How does an antibody grip a surface crowded with charges? This site on a bacterial MoaD/ThiS family protein mixes acidic and basic side chains with nonpolar ones across helices and loops, and any charge a binder buries needs a partner to replace the water it loses.

Target sequence: MKIDVSLKGRFKDVFQVPDPLHVELRDGGNIRDLLNLLCEKNEPGTDIFYNRDMRLKPNVTVTRNGRFIIHLNWLDTSLSDGDNVAVFTLHCGG

Starting antibody Fv: VH: QVQLVESGGGLVQPGGSLRLSCAASGFRLFIYSMSWVRQAPGKGLEWVSAIDDRGRSTYYADSVKGRFTISRDNSKNTLYLQMNSLRAEDTAVYYCARHSAAATSSHALKVWGQGTLVTVSS VL: QSALTQPASVSGSPGQSITISCTGTSSDIGGYDDVSWYQQHPGKAPKLMIYGVSNRPSGVSNRFSGSKSGNTASLTISGLQAGDEADYYCSSYDISTGTIVFGTGTKVEIK

A model of the two together, with the target as the first chain:
């Protein structure tokens, strides 16, 4: 299946890829699979997304079709052909 | 640099045991499925075992089921193969290999170690 | 579980093209598009040359190409060079057993 990925803010600067980035995933793939594929394409990207305890960093925010994955099934959120995934840093106040 | 290094091979008698280790460096193991593949001297490649990224699912070739146990310690960035009840036909170079994260080819083995020799002989 | 069938050897002259066949069943080669090819020089670890039937990893020459028809996958090496002399293995996922199967191996000789 084909997924359109938008790397926003900090991630746009670090990865320097097209927006959207067109990604091929297996049918039945999920957000975890997508993030790990991005990390394979850019090995230092693993430490950009994940902390030492192998959990997604709190400030890394992911949406599927405009909805935050924390309101879905987190990293196990399923993907479908043509889905749009955005990955960005969310900051509260300042 | 991305690297896998196997260790723990050696000479062992039939019926003996060995534990192989595979240390990963330059990347974090926890996002990848991993395999062990072996090659007897002068022979072809034989897939032995695989384990998913989280260690929840394990798979074995029929030739080693019940005798070998694959495991991983993601916090130590290390893969293991416990080999029990060893037989002469288990003599081989054992490679650890990292699966591709590519979703349509998740069983392709993209990164390989240089191998460790296990010799089972009386 | 049976190994995928490959010819024992294939030979060619520098600059020529050769093709290595890999034959399996409907449960492996024919059932799933997860075929890969590995190159192995003597005393070295295997190197992934093709994955997903026809995709090349970064850093692999476009002289290497893969295809599949039915239960047979093929690796083609064009513009043969001395450095291509090695053993080549195909591999596939076997959905019937849930395991990975390697081919019997093919020695490529440059004459």
């Amino acid at each position: 299946m084909k997924i359109d990925v938008s790397l926003k803010g900090r991630f746009k600067d670090v990865f320097q890829v097209p927006d959207p980035l067109h990604v091929e995933l297996r049918d039945g793939g999920n957000i975890r699979d997508l993030l790990n594929l991005l990390c394979e394409k850019n090995e230092p990207g693993t430490d950009i997304f994940y902390n030492r305890d192998m959990r997604l960093k709190p400030n890394v925010t992911v949406t599927r079709n405009g909805r935050f994955i924390i309101h879905l099934n987190w990293l196990d959120t399923s993907l479908s052909d043509g889905d749009n995934v955005a990955v960005f840093t969310l900051h509260c106040g300042g | 640099q991305v690297q896998l290094v196997e260790s723990g091979g050696g000479l062992v008698q039939p019926g003996g045991s060995l534990r192989l280790s595979c240390a990963a460096s330059g990347f974090r193991l926890f996002i990848y499925s991993m395999s062990w593949v072996r090659q007897a001297p002068g022979k072809g490649l034989e897939w032995v075992s695989a384990i998913d990224d989280r260690g929840r699912s394990t798979y074995y070739a029929d030739s080693v089921k019940g005798r070998f146990t694959i495991s991983r310690d993601n916090s130590k960035n290390t893969l293991y193969l416990q080999m029990n009840s060893l037989r002469a036909e288990d003599t081989a170079v054992y490679y650890c290999a990292r699966h591709s994260a590519a979703a349509t080819s998740s069983h392709a083995l993209k990164v390989w170690g240089q191998g460790t020799l296990v010799t089972v002989s009386s | 579980q049976s190994a995928l069938t490959q010819p024992a050897s294939v030979s060619g002259s520098p600059g020529q093209s050769i093709t290595i066949s890999c034959t399996g069943t409907s449960s492996d080669i024919g059932g799933y598009d997860d075929v890969s090819w590995y190159q192995q020089h003597p005393g070295k670890a295997p190197k992934l040359m093709i994955y997903g039937v026809s995709n090349r990893p970064s850093g692999v020459s476009n002289r290497f190409s893969g295809s599949k028809s039915g239960n047979t996958a093929s690796l083609t090496i064009s513009g043969l060079q001395a450095g291509d002399e090695a053993d080549y293995y195909c591999s596939s996922y076997d959905i019937s057993t849930g395991t990975i199967v390697f081919g019997t191996g093919t020695k490529v000789e440059i004459k």

Every structure and every effect on binding here is computed, a judgment drawn from a predicted interface rather than a measurement. H: marks the antibody's heavy chain and L: its light chain, while target residues have no prefix. Numbering is sequential along each chain. Each round is compared with the parent sequence, the best design so far.

## Round 1: H:S106

H:S106, in CDR-H3, has no lasting contact with the target. Is binding impaired by H:S106->D?

Prediction: No, it's preserved. The aspartate also finds no partner, which probably explains the tolerance, although contacts shift elsewhere in the loop. The parent sequence stays.

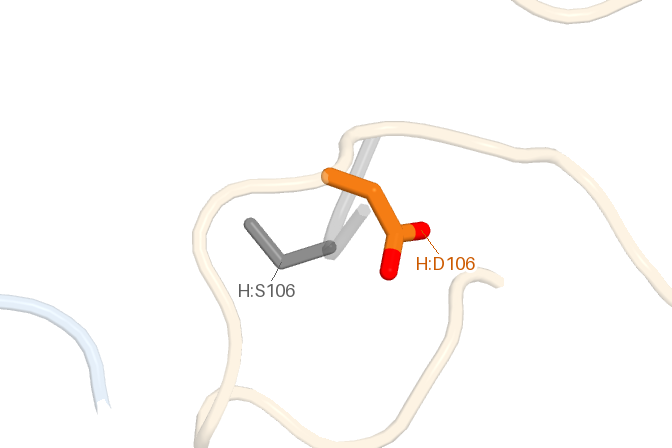
H:S106->D has no target residue near enough to draw; close-ups show old side chains in gray, new ones in orange and target residues in blue. These views use one predicted model apiece and draw its polar contacts as dashes; the discussion ignores those that don't recur across predictions.

## Round 2: H:Y32

H:Y32, in CDR-H1, rests against E40 and hydrogen-bonds to E43. How does H:Y32->K look for binding?

Prediction: Very poor; binding deteriorates sharply. No reliable pose emerges. Lysine complements the glutamates in charge, but apparently cannot replace the ring's broad surface. Tyrosine stays.

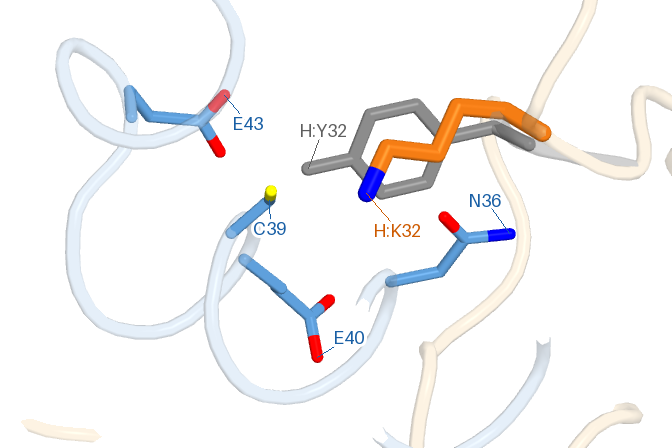
H:Y32->K, overlaid on the parent pose, with N36, C39, E40 and E43.

## Round 3: H:R54

H:R54, in CDR-H2, lies against R32 despite their like charges. Say whether H:R54->Y raises binding.

Prediction: It doesn't; it lowers it. The variant's placement is uncertain, and the contacts leave the loss unexplained. Arginine is kept.

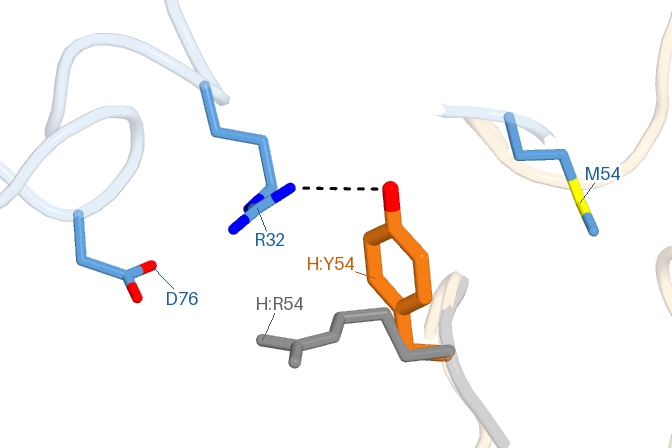
H:R54->Y with R32, M54 and D76.

## Round 4: H:R28

H:R28, in CDR-H1, touches T46, forms a salt bridge with D47 and hydrogen-bonds to the backbone of N51 and R52. Is binding impaired by H:R28->T?

Prediction: Yes, severely. The model finds no convincing pose. Short, neutral threonine presumably cannot span this polar network, so arginine remains.

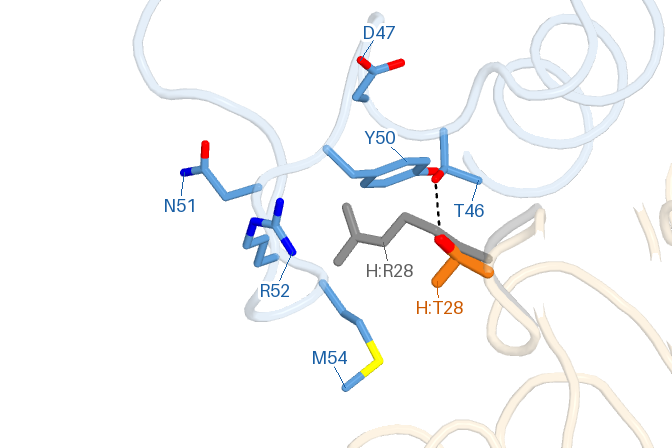
H:R28->T with T46, D47, Y50, N51, R52 and M54.

## Round 5: H:F30

H:F30, in CDR-H1, nestles against T46, Y50 and M54. How does H:F30->N look for binding?

Prediction: Poor; binding falls steeply. The complex has no dependable pose. Small, polar asparagine probably cannot cover this largely nonpolar patch as the ring does. Phenylalanine stays.

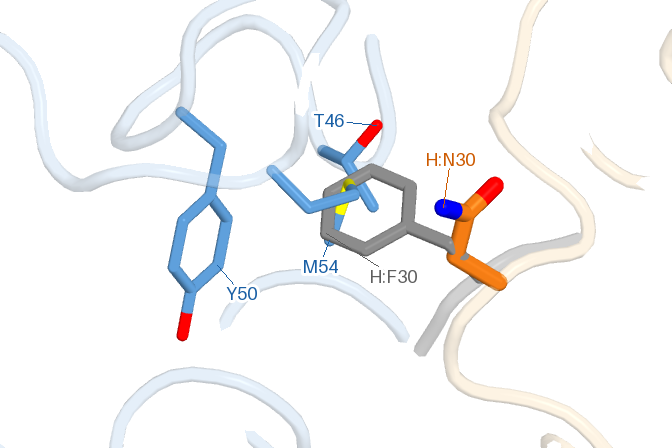
H:F30->N with T46, Y50 and M54.

## Round 6: H:A101

H:A101, in CDR-H3, touches E40 and hydrogen-bonds to it through the backbone. Say whether H:A101->V raises binding.

Prediction: It does. Valine contacts N36, L37 and E40, its extra methyl groups likely filling space along the helix. H:A102 and H:A103 gain backbone hydrogen bonds with R26, and H:A103 meets D33, while H:R98 loses its salt bridge to E40. The mutation joins the parent sequence.

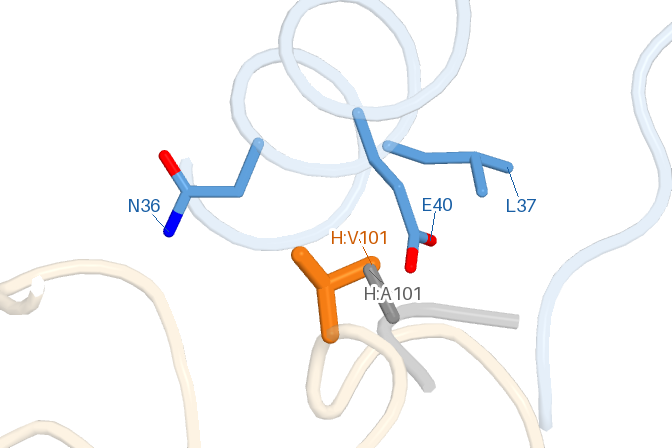
H:A101->V with N36, L37 and E40.

## Round 7: H:T104

H:T104, in CDR-H3, only grazes R26 and L37. Is binding impaired by H:T104->D?

Prediction: Yes, impaired. Aspartate forms a salt bridge with K41 but also sits near E40, and that repulsion may outweigh the gain. Threonine is retained.

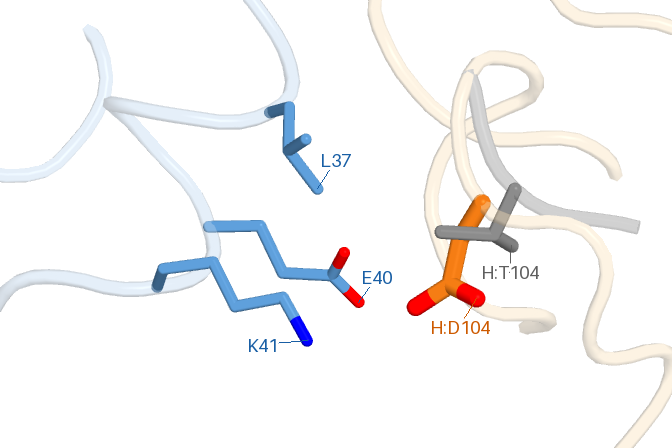
H:T104->D with L37, E40 and K41.

## Round 8: H:K110

H:K110, in CDR-H3, just brushes E40. How does H:K110->Y look for binding?

Prediction: Promising; binding improves. Tyrosine makes no consistent target contact, so the benefit may be indirect, perhaps through loop shape. H:S100 gains a hydrogen bond to E40, and H:R54 gains packing against R32 and a salt bridge to D76, while H:R28 loses its packing against T46 and its bond to R52. This variant becomes the parent sequence.

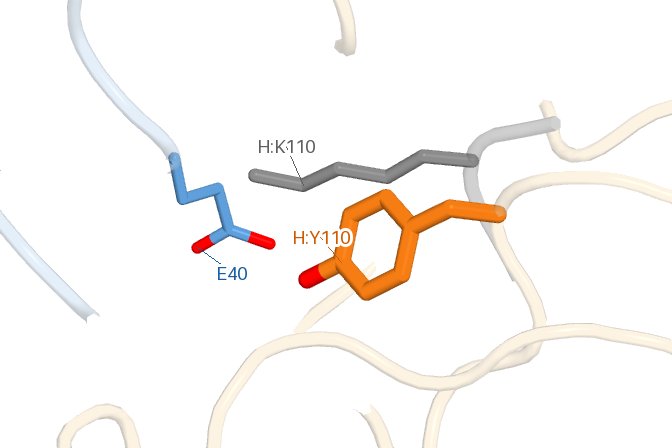
H:K110->Y with E40.

## Round 9: H:V101

H:V101 now lies against N36, L37 and E40, with a backbone hydrogen bond to E40. Say whether the reversal H:V101->A raises binding.

Prediction: It doesn't; it lowers it greatly. Alanine keeps the N36 and E40 contacts but loses L37, supporting the idea that valine's nonpolar bulk matters. Valine stays.

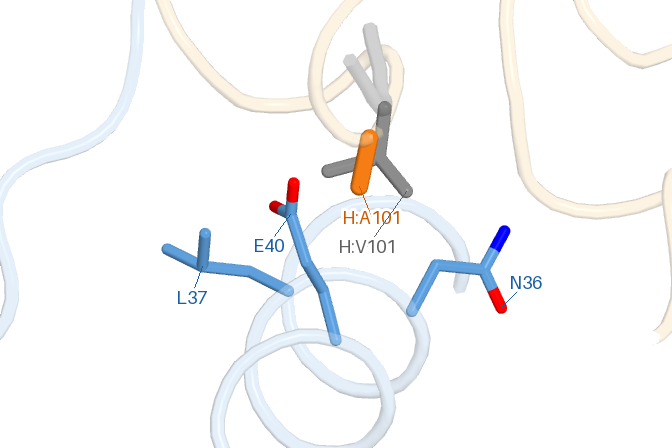
H:V101->A with N36, L37 and E40.

## Round 10: H:A103

H:A103, in CDR-H3, sits against D33 and L37 and shares a backbone-to-backbone hydrogen bond with R26. Is binding impaired by H:A103->D?

Prediction: Yes, badly. Aspartate only skims L37 and E40, and both H:A102 and this position lose their bonds to R26. A carboxylate beside D33 and nonpolar L37 plausibly pushes the loop away. Alanine is kept.

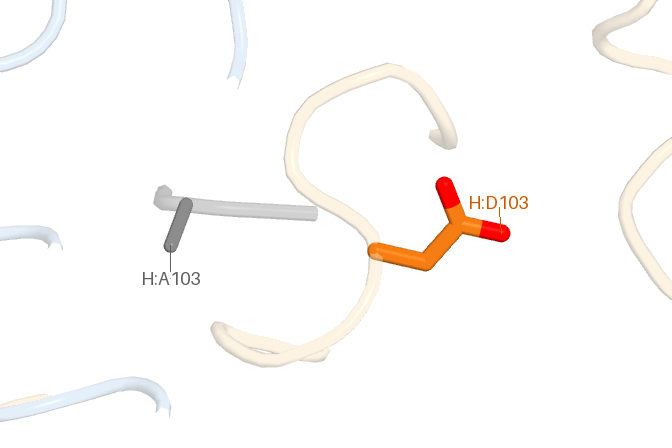
H:A103->D, with the parent laid onto the new pose and no target residue near enough to draw.

## Round 11: H:F30

H:F30 still contacts T46, Y50 and M54. How does H:F30->T look for binding?

Prediction: Poor; binding drops heavily. No trustworthy pose results. Threonine offers a methyl group, but probably far too little surface to replace the ring. The parent sequence is unchanged.

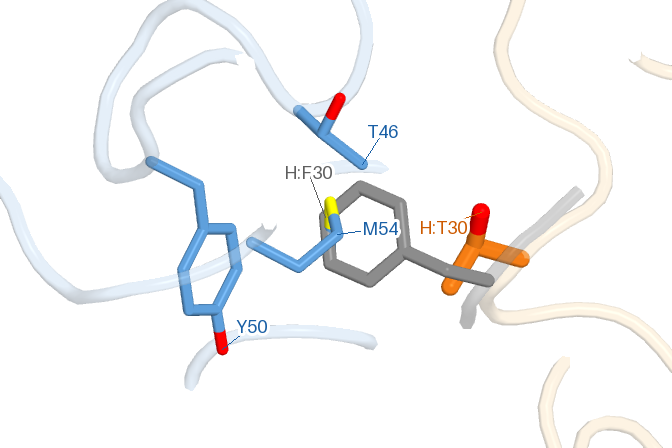
H:F30->T with T46, Y50 and M54.

## Round 12: H:I31

H:I31, in CDR-H1, leans on N36 and T46. Say whether H:I31->L raises binding.

Prediction: It doesn't; it weakens it greatly. Leucine touches the same residues, but H:R28 loses hydrogen bonds to T46 and Y50, and H:V101 loses its bond to E40, though H:Y32 regains one to E43. Moving the side chain's branch may displace its neighbours. Isoleucine remains.

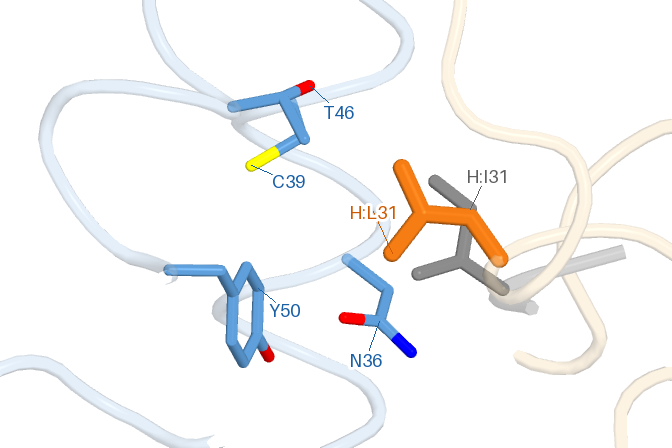
H:I31->L with N36, C39, T46 and Y50.

## Round 13: H:R28

H:R28 now pairs with D47 and hydrogen-bonds to T46 and the backbone of Y50 and N51. Is binding impaired by H:R28->K?

Prediction: Yes, it declines. Lysine merely rests against T46. Charge alone seems insufficient without arginine's flat guanidinium group, which can donate hydrogen bonds to several partners at once. Arginine stays.

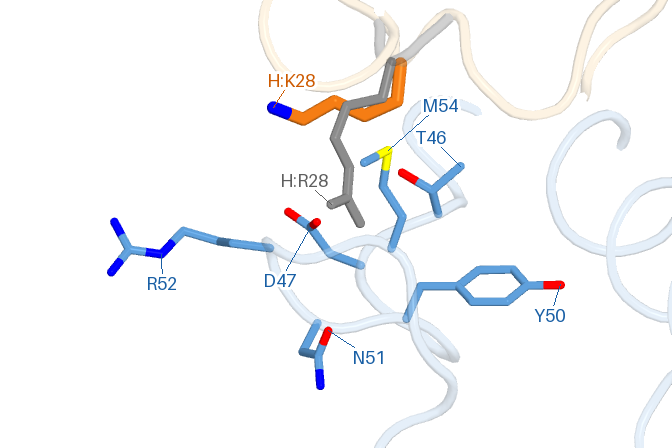
H:R28->K with T46, D47, Y50, N51, R52 and M54.

## Round 14: H:F30

With H:F30 set against T46, Y50 and M54, how does H:F30->M look for binding?

Prediction: Poor; binding deteriorates markedly. The pose is unresolved. Methionine is nonpolar but slender and flexible, suggesting that shape matters here too. It is not adopted.

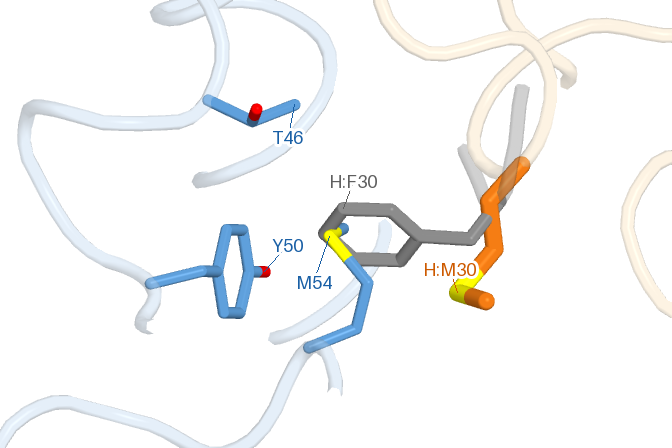
H:F30->M with T46, Y50 and M54.

## Round 15: H:S100

H:S100, in CDR-H3, hydrogen-bonds to E40. Say whether H:S100->Y raises binding.

Prediction: It doesn't; it cuts it sharply. Tyrosine makes only glancing contact with E40, its ring probably carrying the hydroxyl too far out to reproduce the bond. Serine is retained.

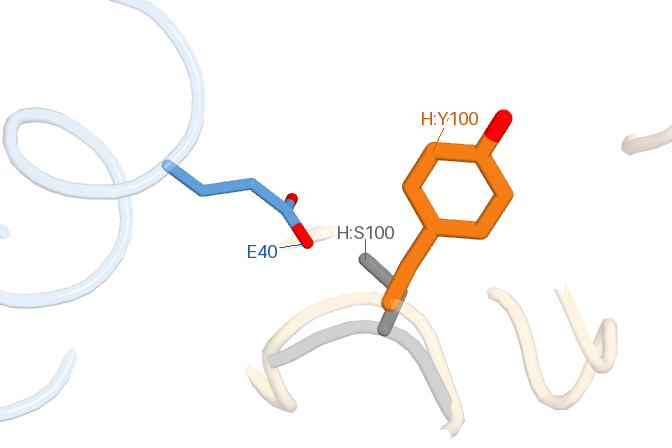
H:S100->Y with E40.

## Round 16: H:F30

The ring of H:F30 covers T46, Y50 and M54. Is binding impaired by H:F30->L?

Prediction: Yes, severely. Again no clear pose forms. Leucine is hydrophobic but, like the other replacements, lacks the flat aromatic face this patch appears to need. Phenylalanine stays.

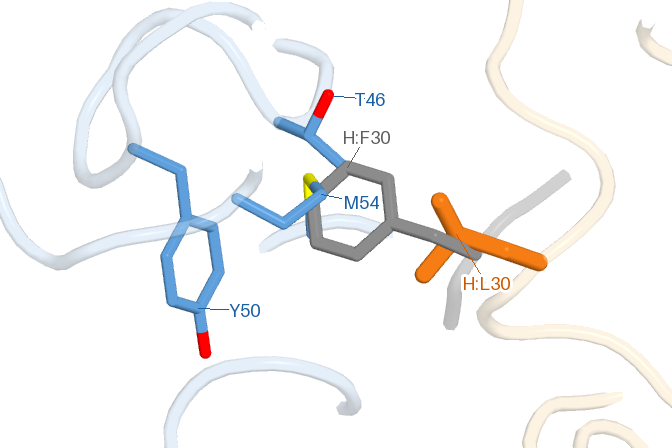
H:F30->L with T46, Y50 and M54.

## The resulting design

The best design comes from round 8 and carries H:A101->V and H:K110->Y. It is predicted to bind far better than the start, with moderate confidence in the modelled interface.

Final sequence: VH: QVQLVESGGGLVQPGGSLRLSCAASGFRLFIYSMSWVRQAPGKGLEWVSAIDDRGRSTYYADSVKGRFTISRDNSKNTLYLQMNSLRAEDTAVYYCARHSVAATSSHALYVWGQGTLVTVSS VL: QSALTQPASVSGSPGQSITISCTGTSSDIGGYDDVSWYQQHPGKAPKLMIYGVSNRPSGVSNRFSGSKSGNTASLTISGLQAGDEADYYCSSYDISTGTIVFGTGTKVEIK

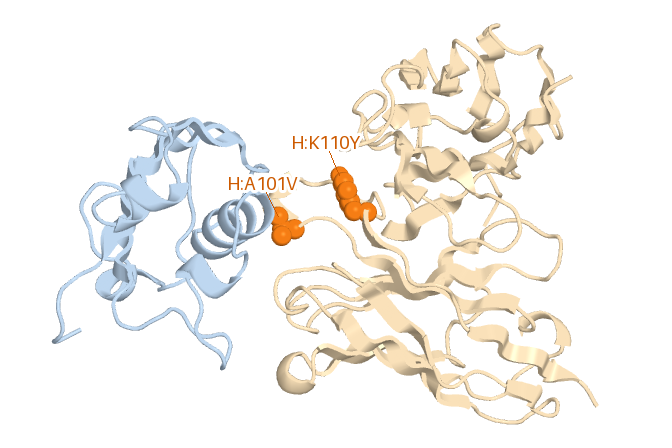
The whole final complex, with the target pale blue, the binder pale orange and the changed side chains as orange spheres.

## What does this target want?

The predictions favor an interface carried by the heavy chain. In CDR-H1, they favor arginine at H:28 for D47 and the nearby backbone, phenylalanine at H:30 against T46, Y50 and M54, isoleucine at H:31, and tyrosine at H:32 beside E40. In CDR-H2, arginine at H:54 can pair with D76.

In CDR-H3, they favor a small hydrogen-bond donor at H:100 for E40, valine at H:101 to reach L37, and a small uncharged residue at H:103, where the backbone meets R26. Tyrosine at H:110 seems to help indirectly.

They argue against aspartate at H:103 or H:104, near the target's own acids, against a bulky ring at H:100, and against nonaromatic residues at H:30. Even conservative swaps at H:28 and H:31 are predicted to cost binding, so shape needs matching as carefully as charge.